# Shaping a nanobody against flagellar protein FliT

The target is flagellar protein FliT from *Motiliproteus*: MTSTQIDLNGLISEVDQALRLGQELIEALETVKTEDELLPVLERRQQQLMSLPLERLQGVVLPSALTDKLSKLWQQDGQITDLAIQQRRAVSQAIKTFRKGQSGVKTYQNISQQSR

The starting nanobody, numbered sequentially rather than by an antibody scheme, is: QVQLVESGGGSVQAGGSLRLSCVASGDTFRFRTFGWFRQAPGKEREGVAALITSDGSTYYADSVKGRFTVSLDNAKNTVYLQMNSLKPEDTALYYCAAGRSYLPPILAAYVYGYWGQGTQVTVSA

Predicted structure:
């Protein structure tokens, strides 16, 4: 039994929302939008991703329904990153900056910070 | 087409060392993380070590810290797992994995989309 109060139903809902925003971003990247049009979509998605308690999931046993969705989220994130690099350098840099900030907070066993 | 091929497994006595290698080929510029996982019979696959390719940051499961070291040779597209002070509990099928995302948690199998077929490590008492 976990002693941590992770709301699994709420987490599934938040992951589903991140997936929907990711699909919206993919579609925007594929329709040749300007960077000014892409950035608001990116910011909404990145904010949703930052709200997920991803580092607290390390070592937690999760139901397969949730891990299947998380796997899709990671694949989608890679797809978005590849598309952004191929098509829009400024957007790709913004994605990398968000990721590096979030990953840097959790690297070297540092558990203290989640940044936007 | 992406391919990960592990090598370096084998049998060793407790206290010994092995070095696993994983050669990545294909469209490898997309890999942002590499991980080593292991699965003993009847157990779930567990992450043992991981590396972020952009800055070389490394992560280890508590059970292997101080004994295992993950590293990357960019020129050869090869990730290594140096395993020292091996214990019978380290006996498992070891997998190399690669991911396209920087997102945590980096030792969870579901963050990795590409997997090798595994190399067996057997540590006798």
């Amino acid at each position: 039994m976990t002693s941590t109060q992770i709301d699994l139903n709420g987490l599934i809902s938040e992951v589903d929302q991140a997936l929907r925003l990711g699909q919206e971003l993919i579609e925007a990247l594929e329709t040749v939008k300007t960077e000014d049009e892409l950035l608001p979509v990116l910011e909404r998605r990145q904010q949703q991703l930052m709200s997920l308690p991803l580092e607290r999931l390390q070592g937690v046993v999760l139901p397969s329904a949730l891990t299947d969705k998380l796997s899709k989220l990671w694949q989608q994130d890679g797809q978005i990153t590849d598309l952004a690099i191929q098509q829009r350098r400024a957007v790709s840099q913004a994605i990398k900056t968000f990721r590096k900030g979030q990953s840097g907070v959790k690297t070297y066993q540092n558990i203290s910070q989640q940044s936007r | 087409q992406v391919q990960l091929v592990e090598s370096g497994g084998g049998s060793v006595q407790a206290g010994g060392s092995l070095r696993l290698s994983c050669v990545a080929s294909g469209d490898t510029f997309r890999f942002r993380t590499f991980g080593w996982f292991r699965q003993a019979p009847g157990k779930e696959r567990e992450g043992v070590a991981a590396l972020i390719t952009s800055d070389g940051s490394t992560y280890y499961a508590d059970s292997v810290k101080g004994r295992f070291t993950v590293s990357l040779d960019n020129a050869k597209n090869t990730v290594y797992l140096q395993m020292n002070s091996l214990k019978p509990e380290d006996t498992a099928l070891y997998y190399c994995a690669a991911g396209r995302s920087y997102l945590p948690p980096i030792l969870a199998a579901y963050v990795y989309g590409y997997w090798g077929q595994g190399t067996q490590v057997t540590v006798s008492a």

All structures and binding outcomes here are computed, and none has been measured.

## CDR3 and the surface around target Trp74 and Gln58

In predicted binding, V111Q leaves the nanobody on par with the starting sequence, our baseline. Binder Val111, in the CDR3 loop, rests against target Trp74, and glutamine keeps that contact. The pose shifts, bringing binder Ile52 against target Arg99, and binder Leu103 and Pro104 against target Phe98. These extra contacts bring no clear benefit, and the swap is not kept.

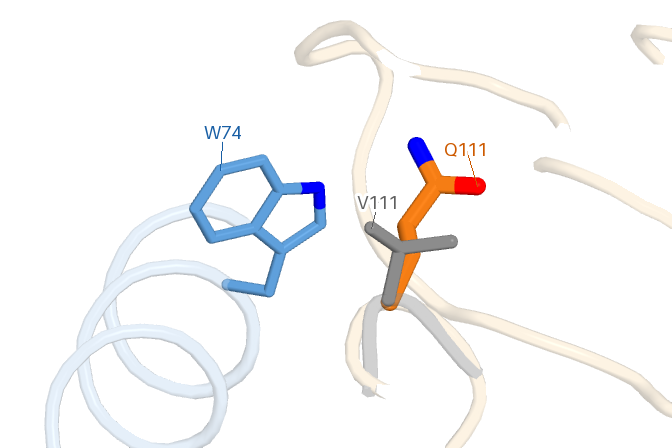
V111Q beside target Trp74, with the old side chain in gray, the new one in orange and the target in blue. Only one of the repeated predictions is pictured each time, with dashes for its possible hydrogen bonds; a bond that most other predictions lack is treated as absent in the text.

Incorporating Y102L is predicted to reduce affinity sharply. Binder Tyr102, also in CDR3, lies against target Arg99, whereas the leucine design has no reliably modelled pose. An aromatic ring offers arginine a broad face that leucine lacks, which may matter in this starting sequence. Tyrosine stays.

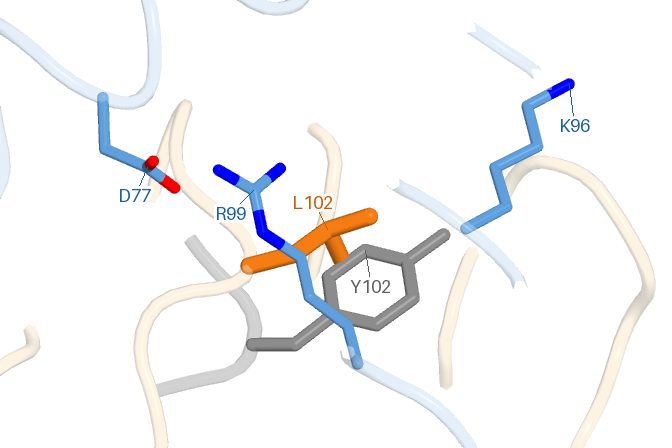
Y102L with target Asp77, Lys96 and Arg99.

The Y59F/P105L/I106L design is expected to bind far less avidly than the baseline and is dropped. Binder Tyr59, in CDR2, only grazes target Lys106, as binder Ile106 does target Gln58. Binder Pro105, however, sits against target Leu57, Gln58 and Trp74. After the swaps, no convincing complex emerges. Losing a proline that both packs and stiffens the loop is a plausible cause, but the three swaps cannot be separated.

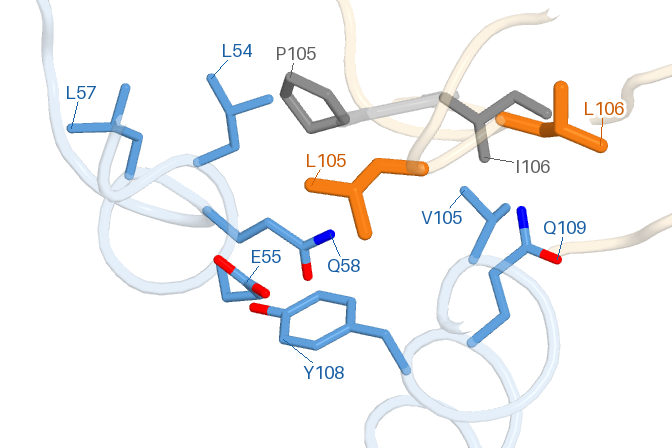
P105L and I106L with target residues including Leu54, Glu55, Leu57 and Gln58.

Once Y59N/R100I/L107I is in the sequence, computed affinity is much lower. In the baseline, binder Arg100 lies over target Gly78 and forms a salt bridge with target Asp82, while binder Leu107 meets target Gln58 through packing and a backbone hydrogen bond. The new design cannot be placed with confidence. Isoleucine cannot replace the charge at binder position 100, although the other swaps may also contribute. The baseline stands.

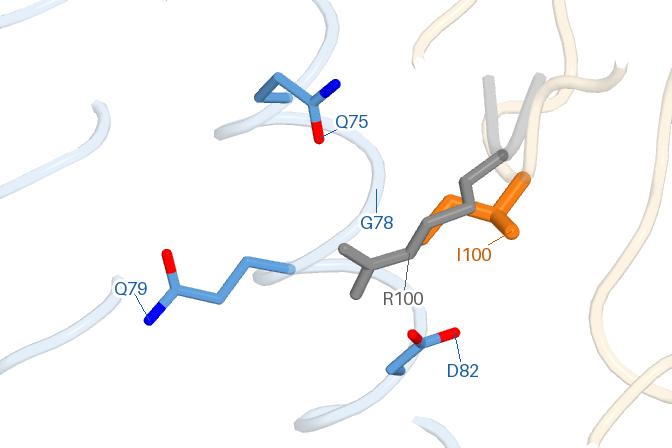
R100I laid onto the earlier design's pose, with target Gln75, Gly78, Gln79 and Asp82.

## The loops near target Arg99

In modelled binding, I106Y makes the nanobody superior to the baseline. Where binder Ile106 hardly reaches target Gln58, tyrosine makes a backbone hydrogen bond to it and leans on target Arg99. The pose shifts: binder Ser54 and Asp55, in CDR2, gain a hydrogen bond and a salt bridge, respectively, to that arginine, and binder Glu44 meets target Val61. Binder Ser101, Pro104 and Tyr110 give up their respective contacts with target Trp74, Leu54 and Thr67. The ring may favor an arrangement that engages the arginine from several sides. This design becomes the baseline.

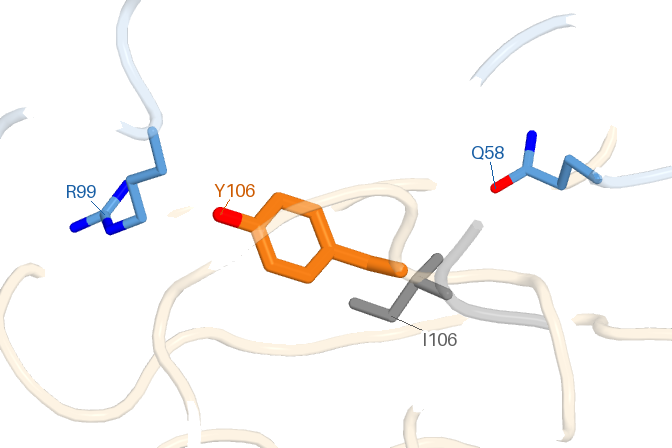
I106Y with target Gln58 and Arg99.

Adding P104V is expected to cut affinity severely. Binder Pro104 now lies against target Arg99, and with valine there is no dependable pose. Valine is similar in size but does not lock the backbone in a ring, so loop shape may be what suffers. Proline is retained.

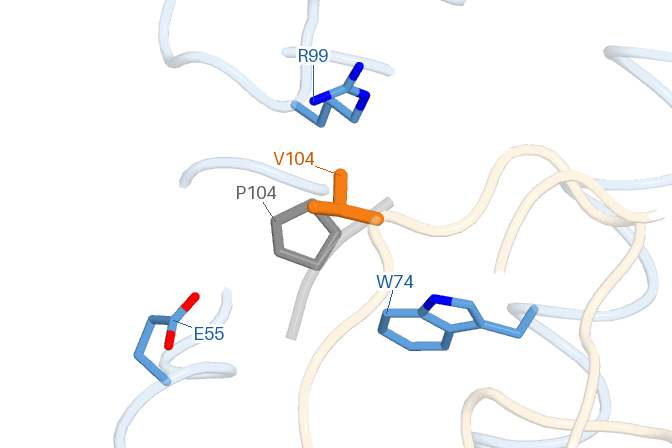
P104V laid onto the earlier design's pose, with target Glu55, Trp74 and Arg99.

The Y102L design, now built on I106Y, is predicted to bind about as well as the baseline. Binder Tyr102 touches target Thr81, Lys96 and Arg99, and leucine keeps the latter two. Binder Ser101 regains target Trp74, while binder Ser54 loses its hydrogen bond to target Arg99. The swap is not kept, but notice how its effect depends on the surrounding sequence. Perhaps binder Tyr106 makes a second ring near the arginine unnecessary.

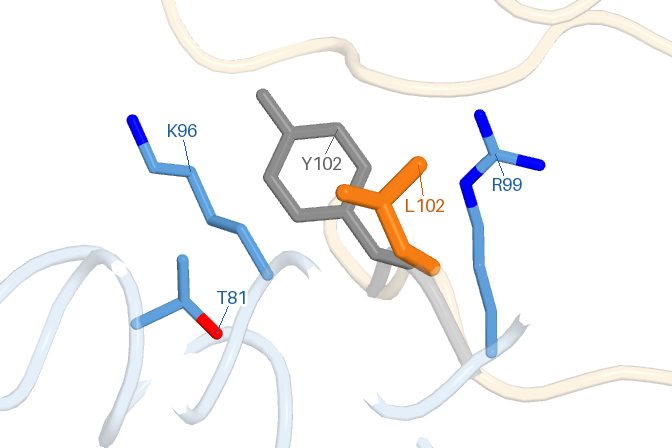
Y102L with target Thr81, Lys96 and Arg99.

With R32S/L103N/A108L in place, modelled affinity is far lower. In the baseline, binder Arg32, in CDR1, touches target Thr81 and pairs with target Asp82. Binder Leu103 nestles among target Leu49, Trp74, Asp77 and Phe98, and binder Ala108 meets target Gln58. The swaps remove a charge, put a polar group in a largely hydrophobic site and add bulk. Any of these could explain why no credible pose remains, and none is carried forward.

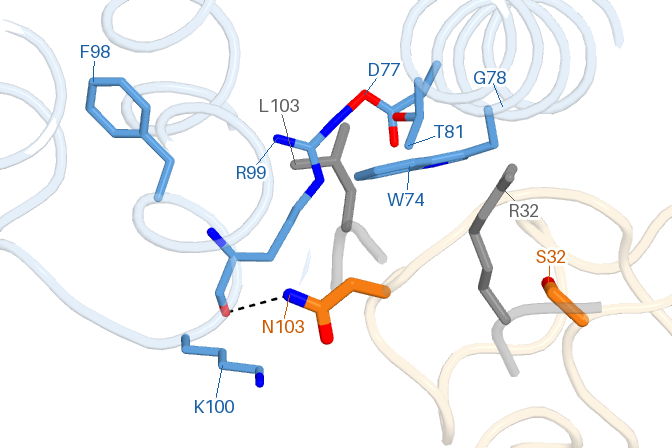
L103N and R32S with target residues including Trp74, Asp77, Thr81 and Phe98.

As a predicted binder, the P104L design is greatly inferior to the baseline and is discarded. Leucine trades proline's packing against target Arg99 for glancing contacts with target Leu54, Glu55, Trp74 and Arg99. Binder Tyr106 and Ala108 also lose their hold on target Gln58. Together with the valine result, this suggests that hydrophobicity cannot substitute for proline's geometry.

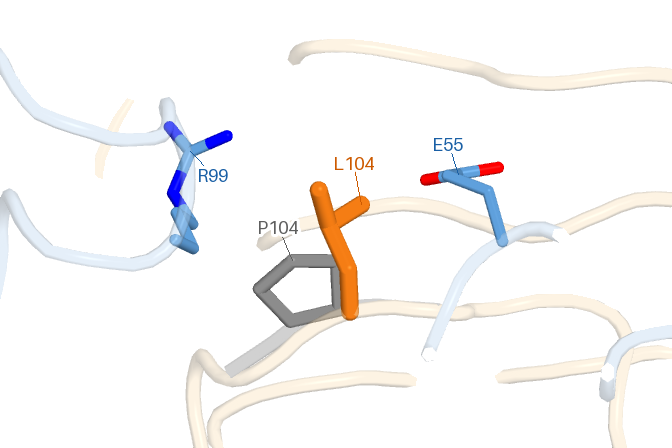
P104L with target Glu55 and Arg99.

## Side chains facing target Trp74

Introducing L103I is predicted to leave affinity essentially unaltered. Isoleucine keeps the backbone hydrogen bond to target Trp74 and the packing against target Trp74, Asp77 and Phe98, but not Leu49. Binder Ser54 and Tyr106 lose their hydrogen bonds to the target, and binder Leu107 stops packing against target Gln58. A similar hydrophobic side chain apparently suffices here, though the baseline keeps leucine.

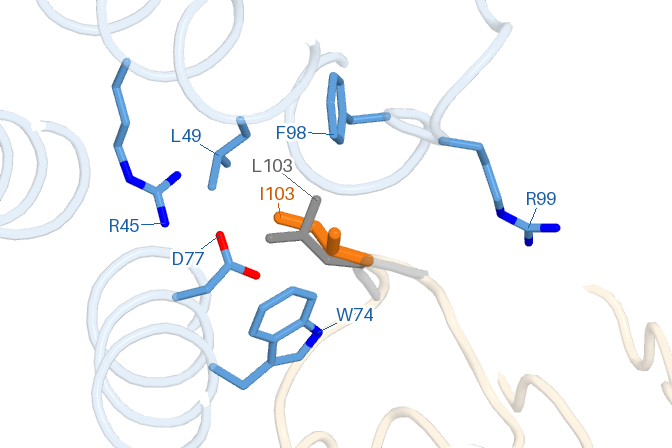
L103I with target residues including Leu49, Trp74, Asp77 and Phe98.

The S101N design is expected to bind less avidly than the baseline. Binder Ser101 hydrogen-bonds to target Asp77. The longer asparagine touches both that aspartate and target Trp74, but bonds to the tryptophan instead. Binder Leu103 gains contact with target Arg99, while binder Ser54 and Asp55 lose their bonds to it, and binder Glu44 leaves target Val61. The redirected hydrogen bond or the lost salt bridge may account for the decline. Serine stays.

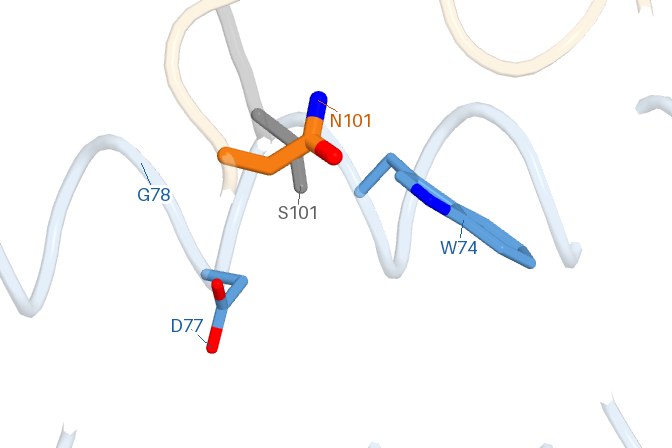
S101N with target Trp74, Asp77 and Gly78.

Once V111G is made, computed affinity is about the same. Glycine scarcely reaches target Trp74, where valine packs, but binder Ser101 now contacts that ring and binder Tyr110 meets target Ser71. Binder Glu44 loses its packing, and binder Ser54 and Tyr106 their hydrogen bonds. As the glutamine design also suggests, valine seems dispensable here. The baseline is unchanged.

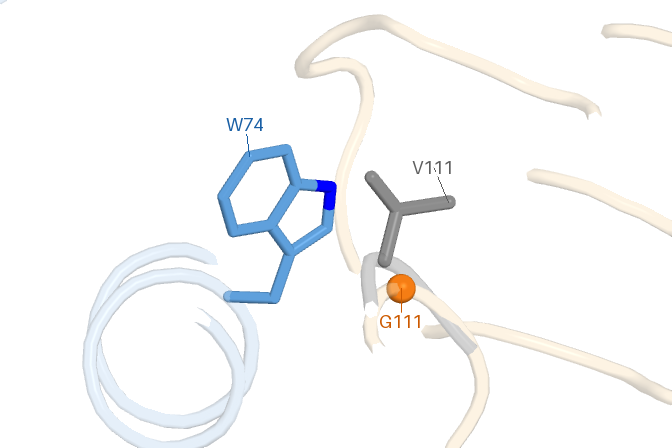
V111G beside target Trp74.

## CDR2 and CDR3 across the interface

For predicted binding, Y106A makes the nanobody far inferior to the baseline. Binder Tyr106 supplies a backbone hydrogen bond to target Gln58 and packing against target Arg99, while alanine yields no trustworthy pose. Alanine has the same backbone groups, so the tyrosine side chain probably matters, in keeping with its advantage over isoleucine. Tyrosine is retained.

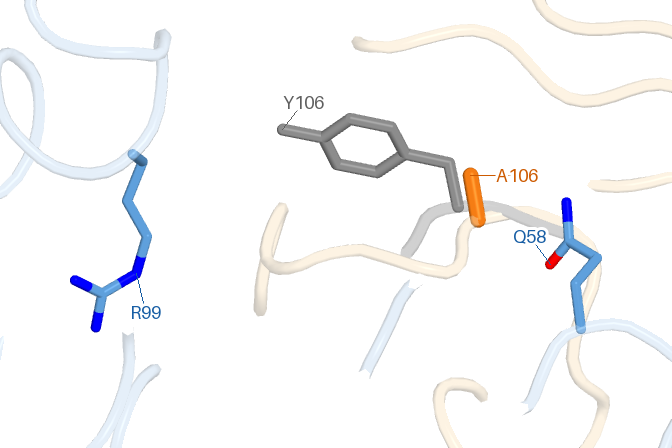
Y106A with target Gln58 and Arg99.

Incorporating D55W/P104E/V111I is expected to lower affinity greatly. In the baseline, binder Asp55 and Pro104 both engage target Arg99, and binder Val111 touches target Trp74. The new design has no well-defined pose and is dropped. Losing proline fits the other results at binder position 104, but tryptophan also removes a salt-bridging charge, so no single swap can be blamed.

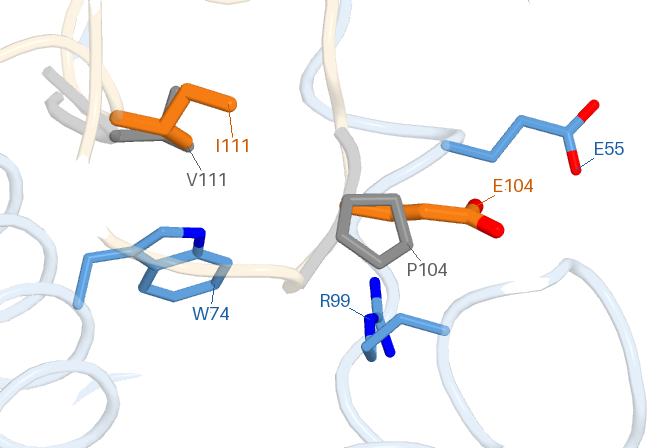
P104E and V111I with target Glu55, Trp74 and Arg99.

The S54G/Y102L/V111Q design is predicted to bind more avidly than the baseline and replaces it. Binder Gly54 gives up serine's hydrogen bond to target Arg99 and makes no lasting contact. Binder Leu102 keeps target Lys96 and Arg99 but loses Thr81, and binder Gln111 stays against target Trp74. Binder Ser101, Pro105 and Tyr110 gain target Trp74, Glu55 and Thr67, respectively. Binder Glu44 leaves target Val61, binder Pro105 leaves target Trp74, and binder Tyr106 loses its bond to target Gln58. These exchanges do not readily explain the gain. Y102L alone is neutral on this baseline, V111Q is neutral on the starting sequence, and S54G is never isolated, so credit goes to the combination.

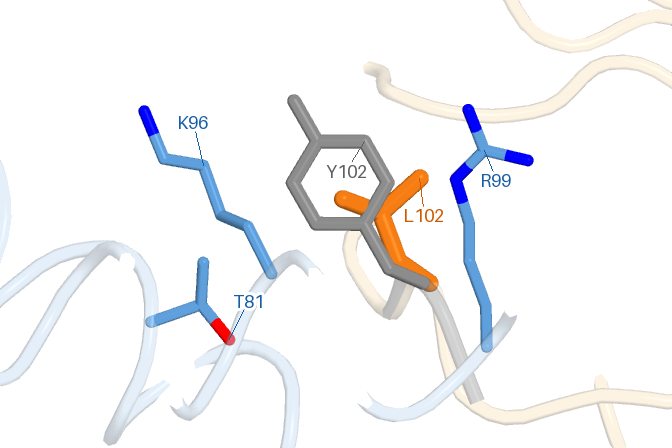
Y102L with target Thr81, Lys96 and Arg99.

## The whole interface

The best design carries S54G/Y102L/I106Y/V111Q and is predicted to bind far better than the starting nanobody: QVQLVESGGGSVQAGGSLRLSCVASGDTFRFRTFGWFRQAPGKEREGVAALITGDGSTYYADSVKGRFTVSLDNAKNTVYLQMNSLKPEDTALYYCAAGRSLLPPYLAAYQYGYWGQGTQVTVSA

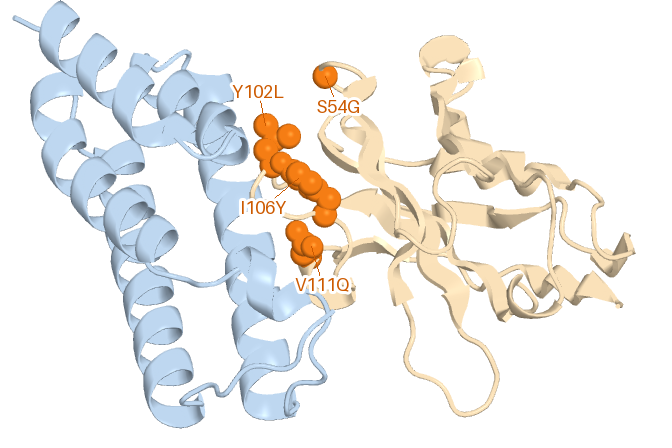
The final complex, with the target in pale blue, the binder in pale orange and the side chains that differ from the start as orange spheres.

The predictions favor a binder that combines charge pairing with CDR3 packing. Binder Arg30, Arg32 and Arg100 converge on target Asp82, and binder Asp55 pairs with target Arg99, although none is tested alone. Around target Trp74 and Asp77, the favored binder residues are a small hydrogen-bonding serine at 101 and a hydrophobic leucine or isoleucine at 103. Binder Pro105, Leu107, Ala108 and Tyr110 extend the packing across target Gln58 and Leu70.

The models also prefer proline at binder position 104 and tyrosine at 106. That tyrosine is not among the final design's main contacts, so its role may be partly to shape the loop. Binder position 111 is permissive, and 102 accepts leucine once Tyr106 is present. The predictions argue against replacing binder Pro104, trimming Tyr106 to alanine or lengthening Ser101 to asparagine and, more tentatively, against removing the charged partners of target Asp82 and Arg99.